The target, a DUF1805 domain-containing protein: MVRVIPLQIEAWSAVGVEVILPKTTLLAITAGDGYIMCGALDVQLLNEKLKDRHIIAGRAVGVRTLQQLLDAPLESVTDAAEAIGIKVGMSGQEAICILAKAAS

The starting design, an 83-residue minibinder: QEYDVELTAEILAEISDKLRELLAELDDDLVRALGRDSEIEYVSYGGNIYVFVYINDEGRVILARYNPRRKTLIPMVAVVPLQ

Structure prediction before any mutation:
């Protein structure tokens, strides 16, 4: 079951996505041309097999809610995310603000 | 302001083409698995279409956001080991 949830993060609008599976819930938040996602995101695959798509994404581990995803530090980011200033150790909220601002 | 986009046959066909292109870049076997045994869910929100693909045999999940105005698909590829 997919849930799409409107979010307001500081001055920015974003969209939360929850995918409810039998044994886990996938969590993502998207803003502008990028997103952050829970630990299921395959960052290495995005950088290697989908390199030409320049996917802007970050991963946070150990999160079970959208709020936790916003609060947690990013464990890994794509090369394209790093190019626009999204870095490992940054909070998910901080990354979403960068994405939303770049699209404004 | 953007409102929900209608899921017309044309838009669904465009999403299907973009999904097949994405899966072919990842692994040709995923393209065949998509046609064999998969579940697809669409959610229209805010001018975009969120696409969830579950490939039953592989335990593979593809989540994507499709923008029908730009005709672009942003993939959120996840690997979930479903045992």
């Amino acid at each position: 079951m997919v849930r799409v949830i409107p979010l307001q993060i500081e001055a920015w609008s974003a969209v939360g996505v929850e995918v409810i599976l039998p044994k886990t819930t996938l969590l993502a938040i998207t803003a502008g041309d990028g997103y952050i996602m829970c630990g299921a995101l395959d960052v290495q695959l995005l950088n290697e097999k989908l390199k030409d798509r320049h996917i802007i994404a970050g991963r946070a581990v150990g999160v079970r809610t959208l709020q936790q995803l916003l609060d947690a530090p990013l464990e890994s980011v794509t090369d394209a995310a790093e190019a626009i200033g999204i870095k490992v150790g940054m909070s998910g909220q901080e990354a979403i603000c960068i994405l939303a601002k770049a699209a404004s | 302001q953007e409102y929900d986009v209608e899921l017309t046959a044309e838009i669904l066909a465009e999403i299907s083409d973009k999904l097949r292109e994405l899966l072919a870049e990842l692994d040709d076997d995923l393209v065949r698995a998509l046609g064999r045994d998969s579940e697809i869910e669409y959610v229209s929100y805010g001018g975009n279409i969120y696409v969830f693909v579950y490939i039953n045999d592989e335990g593979r999940v593809i989540l994507a956001r499709y923008n029908p105005r730009r005709k672009t698909l942003i993939p959120m590829v996840a690997v979930v080991p479903l045992q």

The site is largely hydrophobic. The binder lays a sheet bearing Y45, Y50 and F52 across target strand residues V2, V4, V15, V17, V19 and L21. Its fourth strand and the following loop hydrogen-bond through their backbone to target Y35, A40 and D42, while its first helix meets target helical residues L45, K49, L50 and R53. All structures and outcomes here are computed rather than measured, and may not reflect real binding.

The P75->L, V79->A variant is predicted to bind worse than the starting sequence, our initial working design. L75, on the fourth strand, keeps the backbone bond to target Y35 but loses proline's contact with target I55. In the loop, A79 gives up target A40 and D42, and binder V77 loses its bond to D42. This stretch seems to loosen, though either change could be responsible.

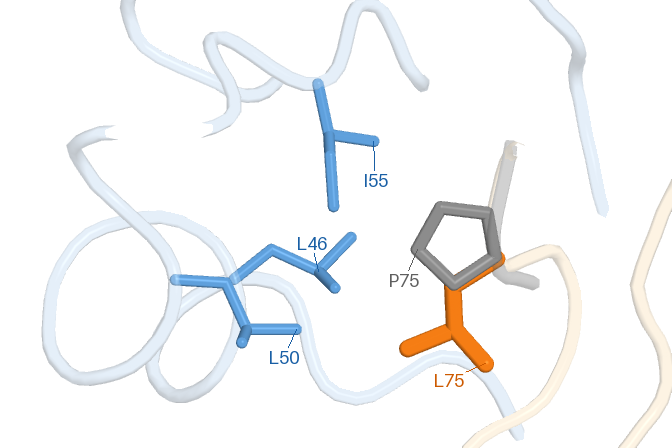
P75->L, with the old side chain gray, the new one orange, and target L46, L50 and I55 blue. Only one of the repeated predictions is pictured each time, with dashes for its possible hydrogen bonds; some don't hold up in repeat predictions, and the text doesn't count them.

The Y50->H, V80->I mutant is expected to bind less avidly than the working design. On the second strand, Y50 spans target V4, V15, V17 and T30, whereas the smaller, more polar histidine reaches only V4. Loop residue I80 keeps target L26 but loses L21, so both positions cover less hydrophobic surface.

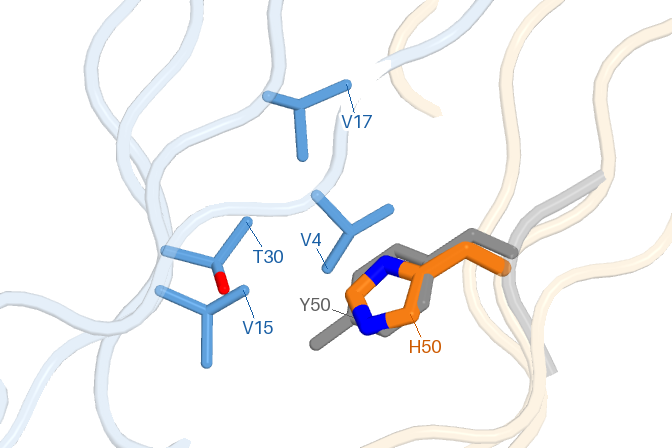
Y50->H beside target V4, V15, V17 and T30.

Carrying E41->L and I74->R, the binder is predicted to be weaker. L41, on the first strand, rests on target V2 as glutamate does. R74 trades isoleucine's packing against target D33 and Y35 for a hydrogen bond to the D33 backbone, and binder V77 loses its bond to target D42. A disturbed fourth strand is a plausible cause.

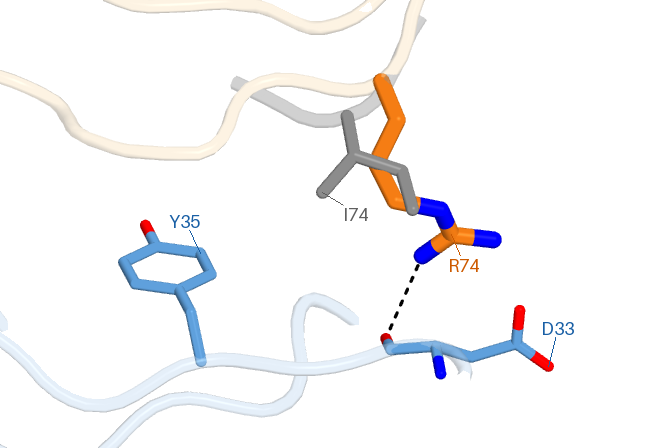
I74->R beside target D33 and Y35.

The Y50->N, A78->I variant is predicted to bind far worse. The short, polar N50 only grazes target V4 and V17. On the fourth strand, I78 meets target L45 and L46 instead of A40, while binder I74 comes away from target D33 and Y35. Losing the ring and crowding the strand may both contribute.

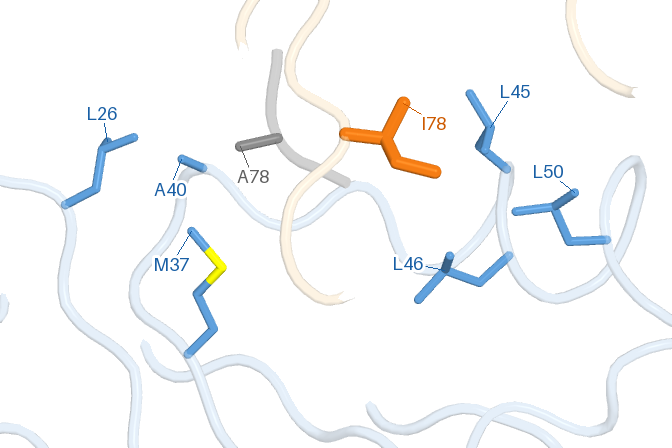
A78->I among target L26, M37, A40, L45, L46 and L50.

The V61->I, V80->F mutant is expected to bind about as well as the working design. On the third strand, I61 adds target L21 to its contact with target L26, while F80 loses valine's steady hold on both. Gain and loss may cancel, and neither change is kept.

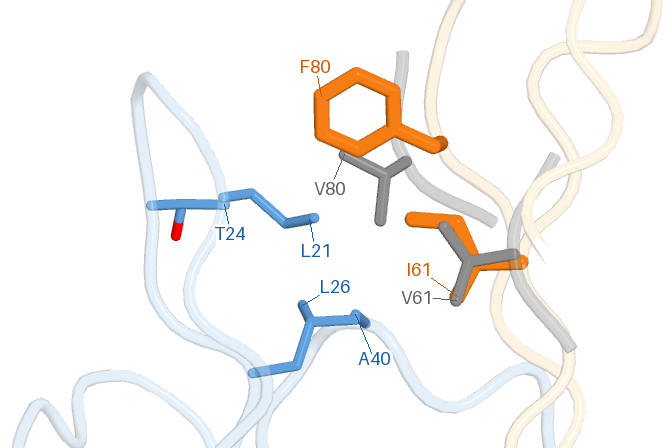
V61->I and V80->F near target L21, T24, L26 and A40.

With Y50->L and P75->I, predicted binding is weaker. I75 preserves proline's contacts with target Y35 and I55, but L50 retains only target V4, and neighbouring binder residues lose contacts with target V2 and L21. Hydrophobicity alone seems insufficient at position 50, where leucine lacks the breadth of a ring.

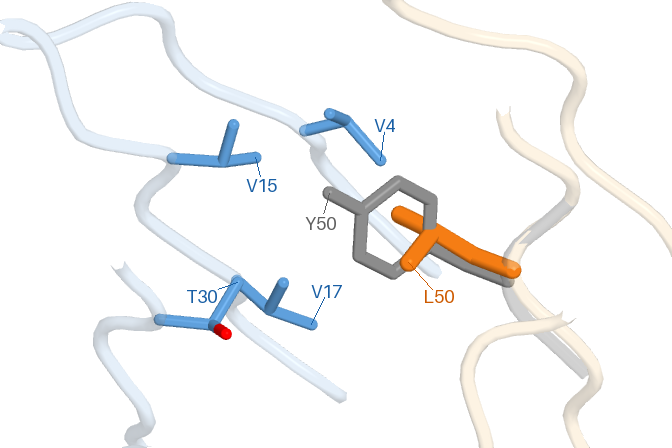
Y50->L beside target V4, V15, V17 and T30.

The L22->G, L26->A variant binds worse in the model. Both changes trim the binder's first helix. G22 scarcely reaches target L50 and R53, and A26 still touches target L45 and L50 but loses the backbone bond to K49. A new salt bridge from binder R60 to target D42 apparently cannot compensate, and glycine may also destabilise the helix.

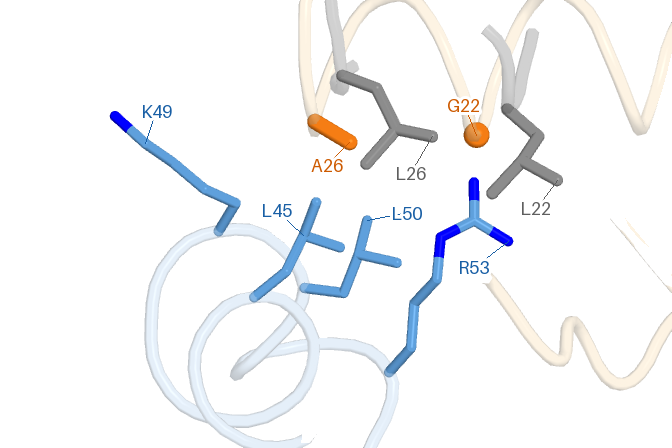
L22->G and L26->A facing target L45, K49, L50 and R53.

The L22->Y, V77->R mutant is expected to bind far less avidly. Y22 keeps target L50 but loses R53. R77 gives up valine's backbone bond to target D42 and its packing against L45, making only glancing contacts. I suspect that a long, charged side chain fits poorly beside the target's leucines, though the tyrosine may share the blame.

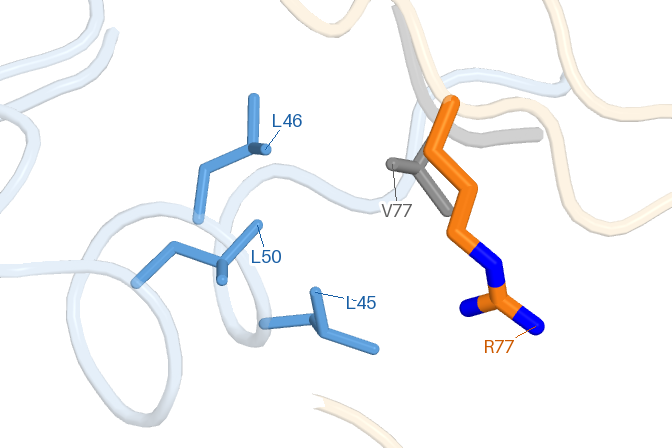
V77->R beside target L45, L46 and L50.

Carrying E41->I and R65->N, the binder has about the same predicted strength, and the pair is not kept. I41 still lies against target V2. On the third strand, N65 loses arginine's hydrogen bonds to target T30 and the G32 backbone, which suggests that these polar contacts add little.

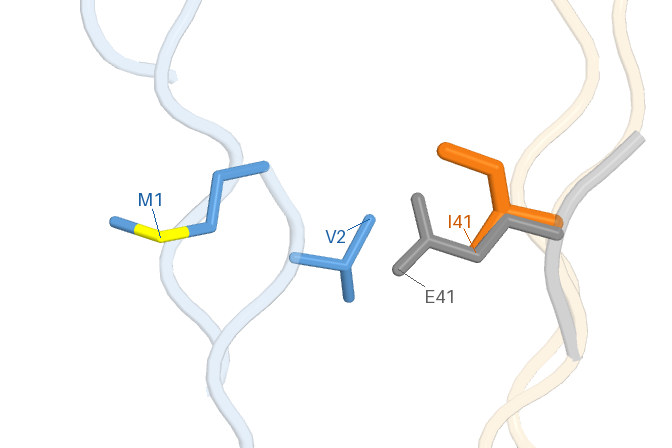
E41->I beside target M1 and V2.

The L22->G, Y45->A variant is predicted to bind worse. Glycine again nearly abandons target L50 and R53. On the first strand, Y45 covers target V4, P6 and V15, while alanine reaches only V4. Packing is lost in two separate places, so the cost cannot be assigned to either alone.

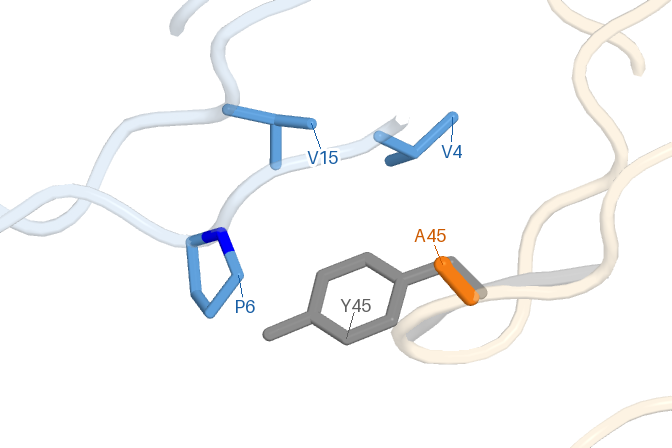
Y45->A beside target V4, P6 and V15.

The E41->P, Y50->K mutant is expected to bind much less avidly. P41 leaves target V2, and K50 holds none of tyrosine's partners. Binder F52 loses target V2 and V19 while binder I49 and V51 come into contact, suggesting a rearranged sheet. Proline can disrupt a strand, and lysine's charge is poorly suited to a patch of valines.

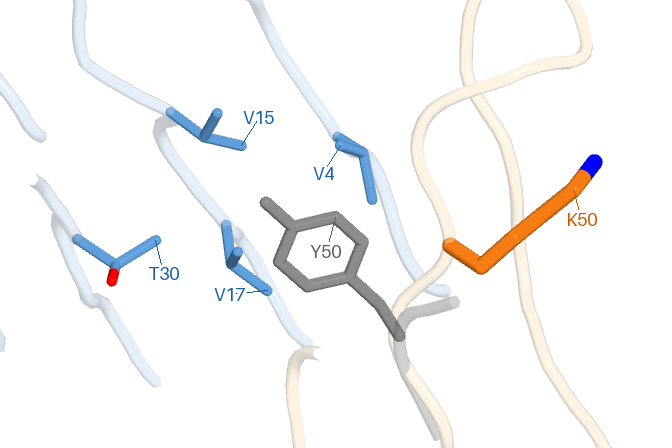
Y50->K beside target V4, V15, V17 and T30.

With Y45->W and A78->V, the binder is predicted to be weaker. W45 keeps tyrosine's partners, target V4, P6 and V15. V78 shifts from target A40 to L45, binder I74 loses its packing, and binder V77 loses its bond to target D42. The resemblance to A78->I suggests that branched side chains here displace the fourth strand.

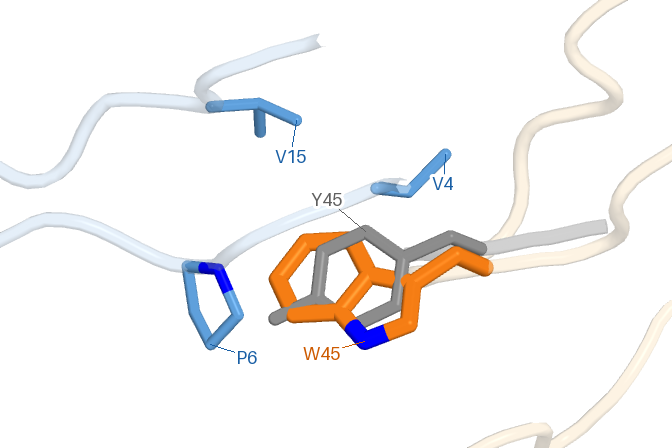
Y45->W beside target V4, P6 and V15.

The E25->D, L26->V variant binds about equally in the model and is not carried forward. On the first helix, D25 loses target L50 but preserves the salt bridge to R53, and V26 retains leucine's contacts with target L45, K49 and L50. Shortening seems tolerable here when charge and hydrophobic character are conserved.

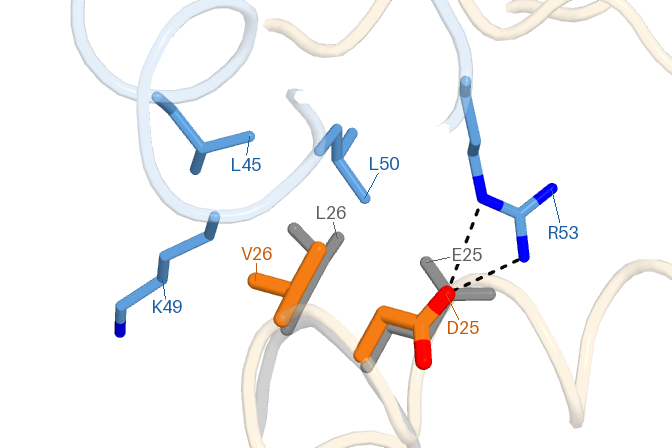
E25->D and L26->V facing target L45, K49, L50 and R53.

The L26->I, V79->R mutant is expected to bind more avidly, and it becomes the working design. I26 keeps the contacts with target L45, K49 and L50. R79 retains the backbone bond to target A40 but loses valine's packing on D42, which now pairs with binder R60. Extra positive charge near that aspartate may help, although neither change is tested alone.

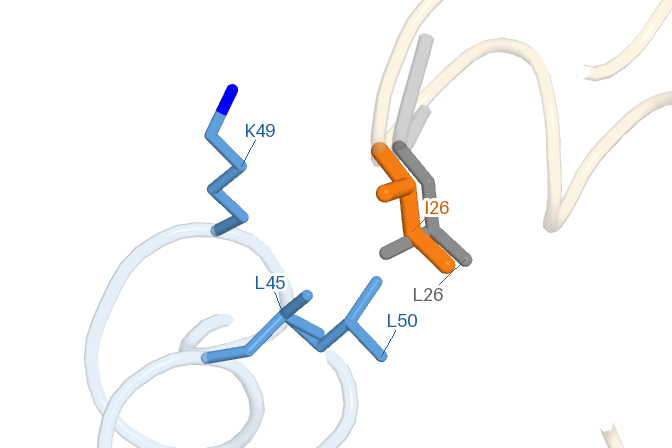
L26->I beside target L45, K49 and L50.

Carrying L22->M and F52->W, the binder is predicted to be weaker than this new working design. M22 still meets target L50 and R53, and W52, on the second strand, still covers target V2, V19 and L21. Binder I26 loses its backbone bond to target K49, but otherwise the contacts do little to explain the result.

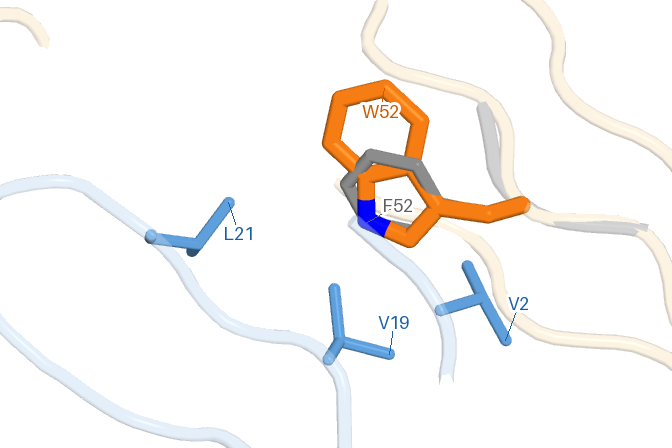
F52->W beside target V2, V19 and L21.

The V61->F, M76->I variant is predicted to bind worse. F61 exchanges target L26 for L21. On the fourth strand, I76 stays against target Y35 and gains a backbone bond to it, but loses methionine's reach to T30. Binder R60 and V77 also lose target D42 and L46, respectively, so the new shapes may unsettle their surroundings.

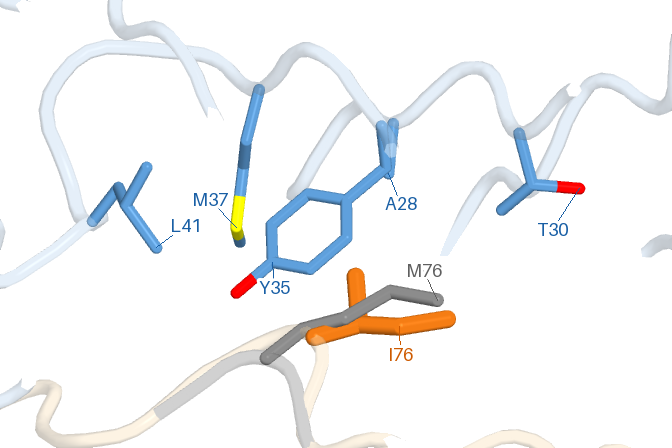
M76->I among target A28, T30, Y35, M37 and L41.

The L22->V, V77->P mutant is expected to bind more avidly, and both changes join the working design. V22 keeps target L50 but loses R53. P77 preserves the packing on target L45 and L46 and the backbone bond to D42, which proline can accept through its carbonyl. No contact is gained, and the bridge from binder R60 disappears, so contacts do not explain the improvement. Proline may hold the backbone near its bound shape.

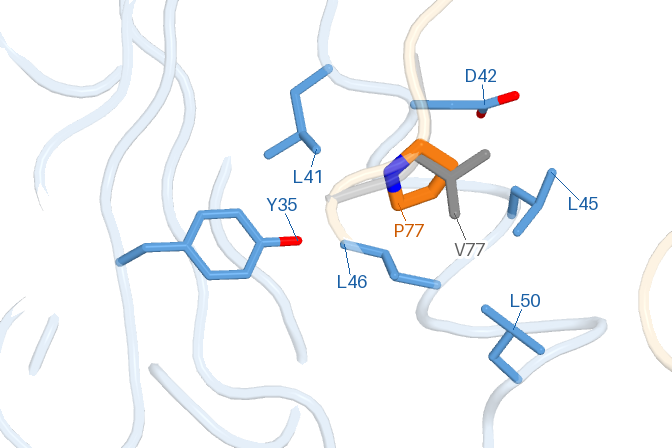
V77->P among target Y35, L41, D42, L45, L46 and L50.

With Y50->F and F52->L, predicted binding is about unchanged, and the pair is not kept. F50 covers target V4, V15 and V17 as tyrosine does, and L52 retains target V2 and V19. This suggests that the hydroxyl at position 50 is dispensable and that an aliphatic side chain can serve at 52.

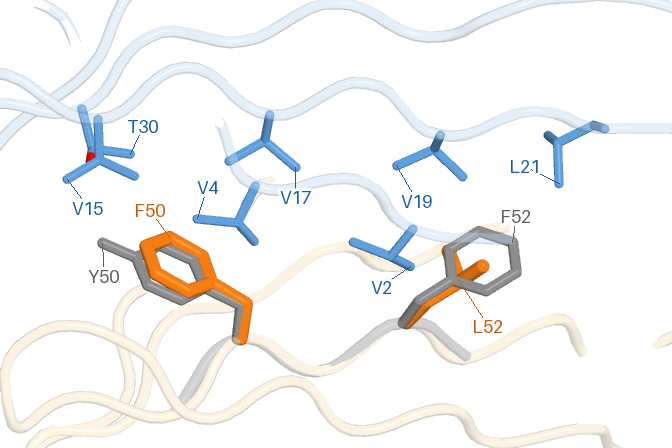
Y50->F and F52->L against target V2, V4, V15, V17, V19, L21 and T30.

The best design overall carries L22->V, L26->I, V77->P and V79->R: QEYDVELTAEILAEISDKLREVLAEIDDDLVRALGRDSEIEYVSYGGNIYVFVYINDEGRVILARYNPRRKTLIPMPARVPLQ

It is predicted to bind better than the starting design, and its interface is modelled with confidence. In this complex, binder R79 forms a salt bridge with target D42, and binder R70 forms another with target D33.

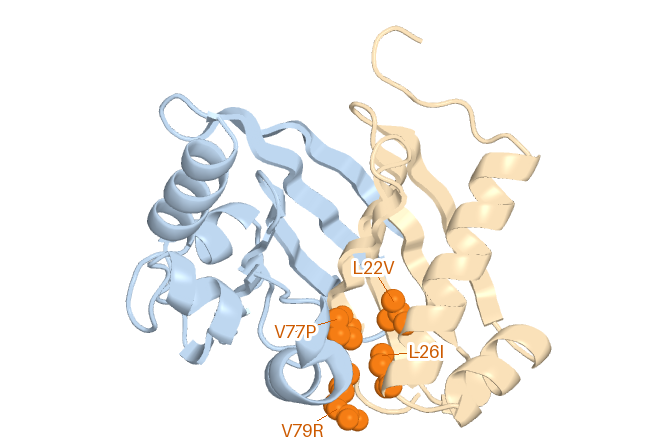
The final complex, with the target pale blue, the binder pale orange and the side chains that differ from the start as orange spheres.

Since all the changes come in pairs, preferences at single positions remain inferences. Over the target's valine-rich strands, the predictions favor broad hydrophobic cover, most clearly a six-membered aromatic ring at binder position 50. Tyrosine or phenylalanine serves, whereas every mutant with histidine, leucine, asparagine or lysine there fares worse. Alongside it they favor tyrosine at 45 and phenylalanine or leucine at 52, with no sign that tryptophan helps. The hydrogen bonds of binder R65 appear expendable.

Along the binder's fourth strand and loop, the predictions favor preserving the backbone bonds to target Y35, A40 and D42, with binder I74, P75 and M76, proline at 77, a small alanine at 78 and arginine at 79. On the first helix, they favor medium-sized aliphatic residues at 22 and 26 against the target's leucines, with an acidic residue at 25 facing target R53. They argue against glycine at binder position 22, arginine at 74 or 77, and branched side chains at 78.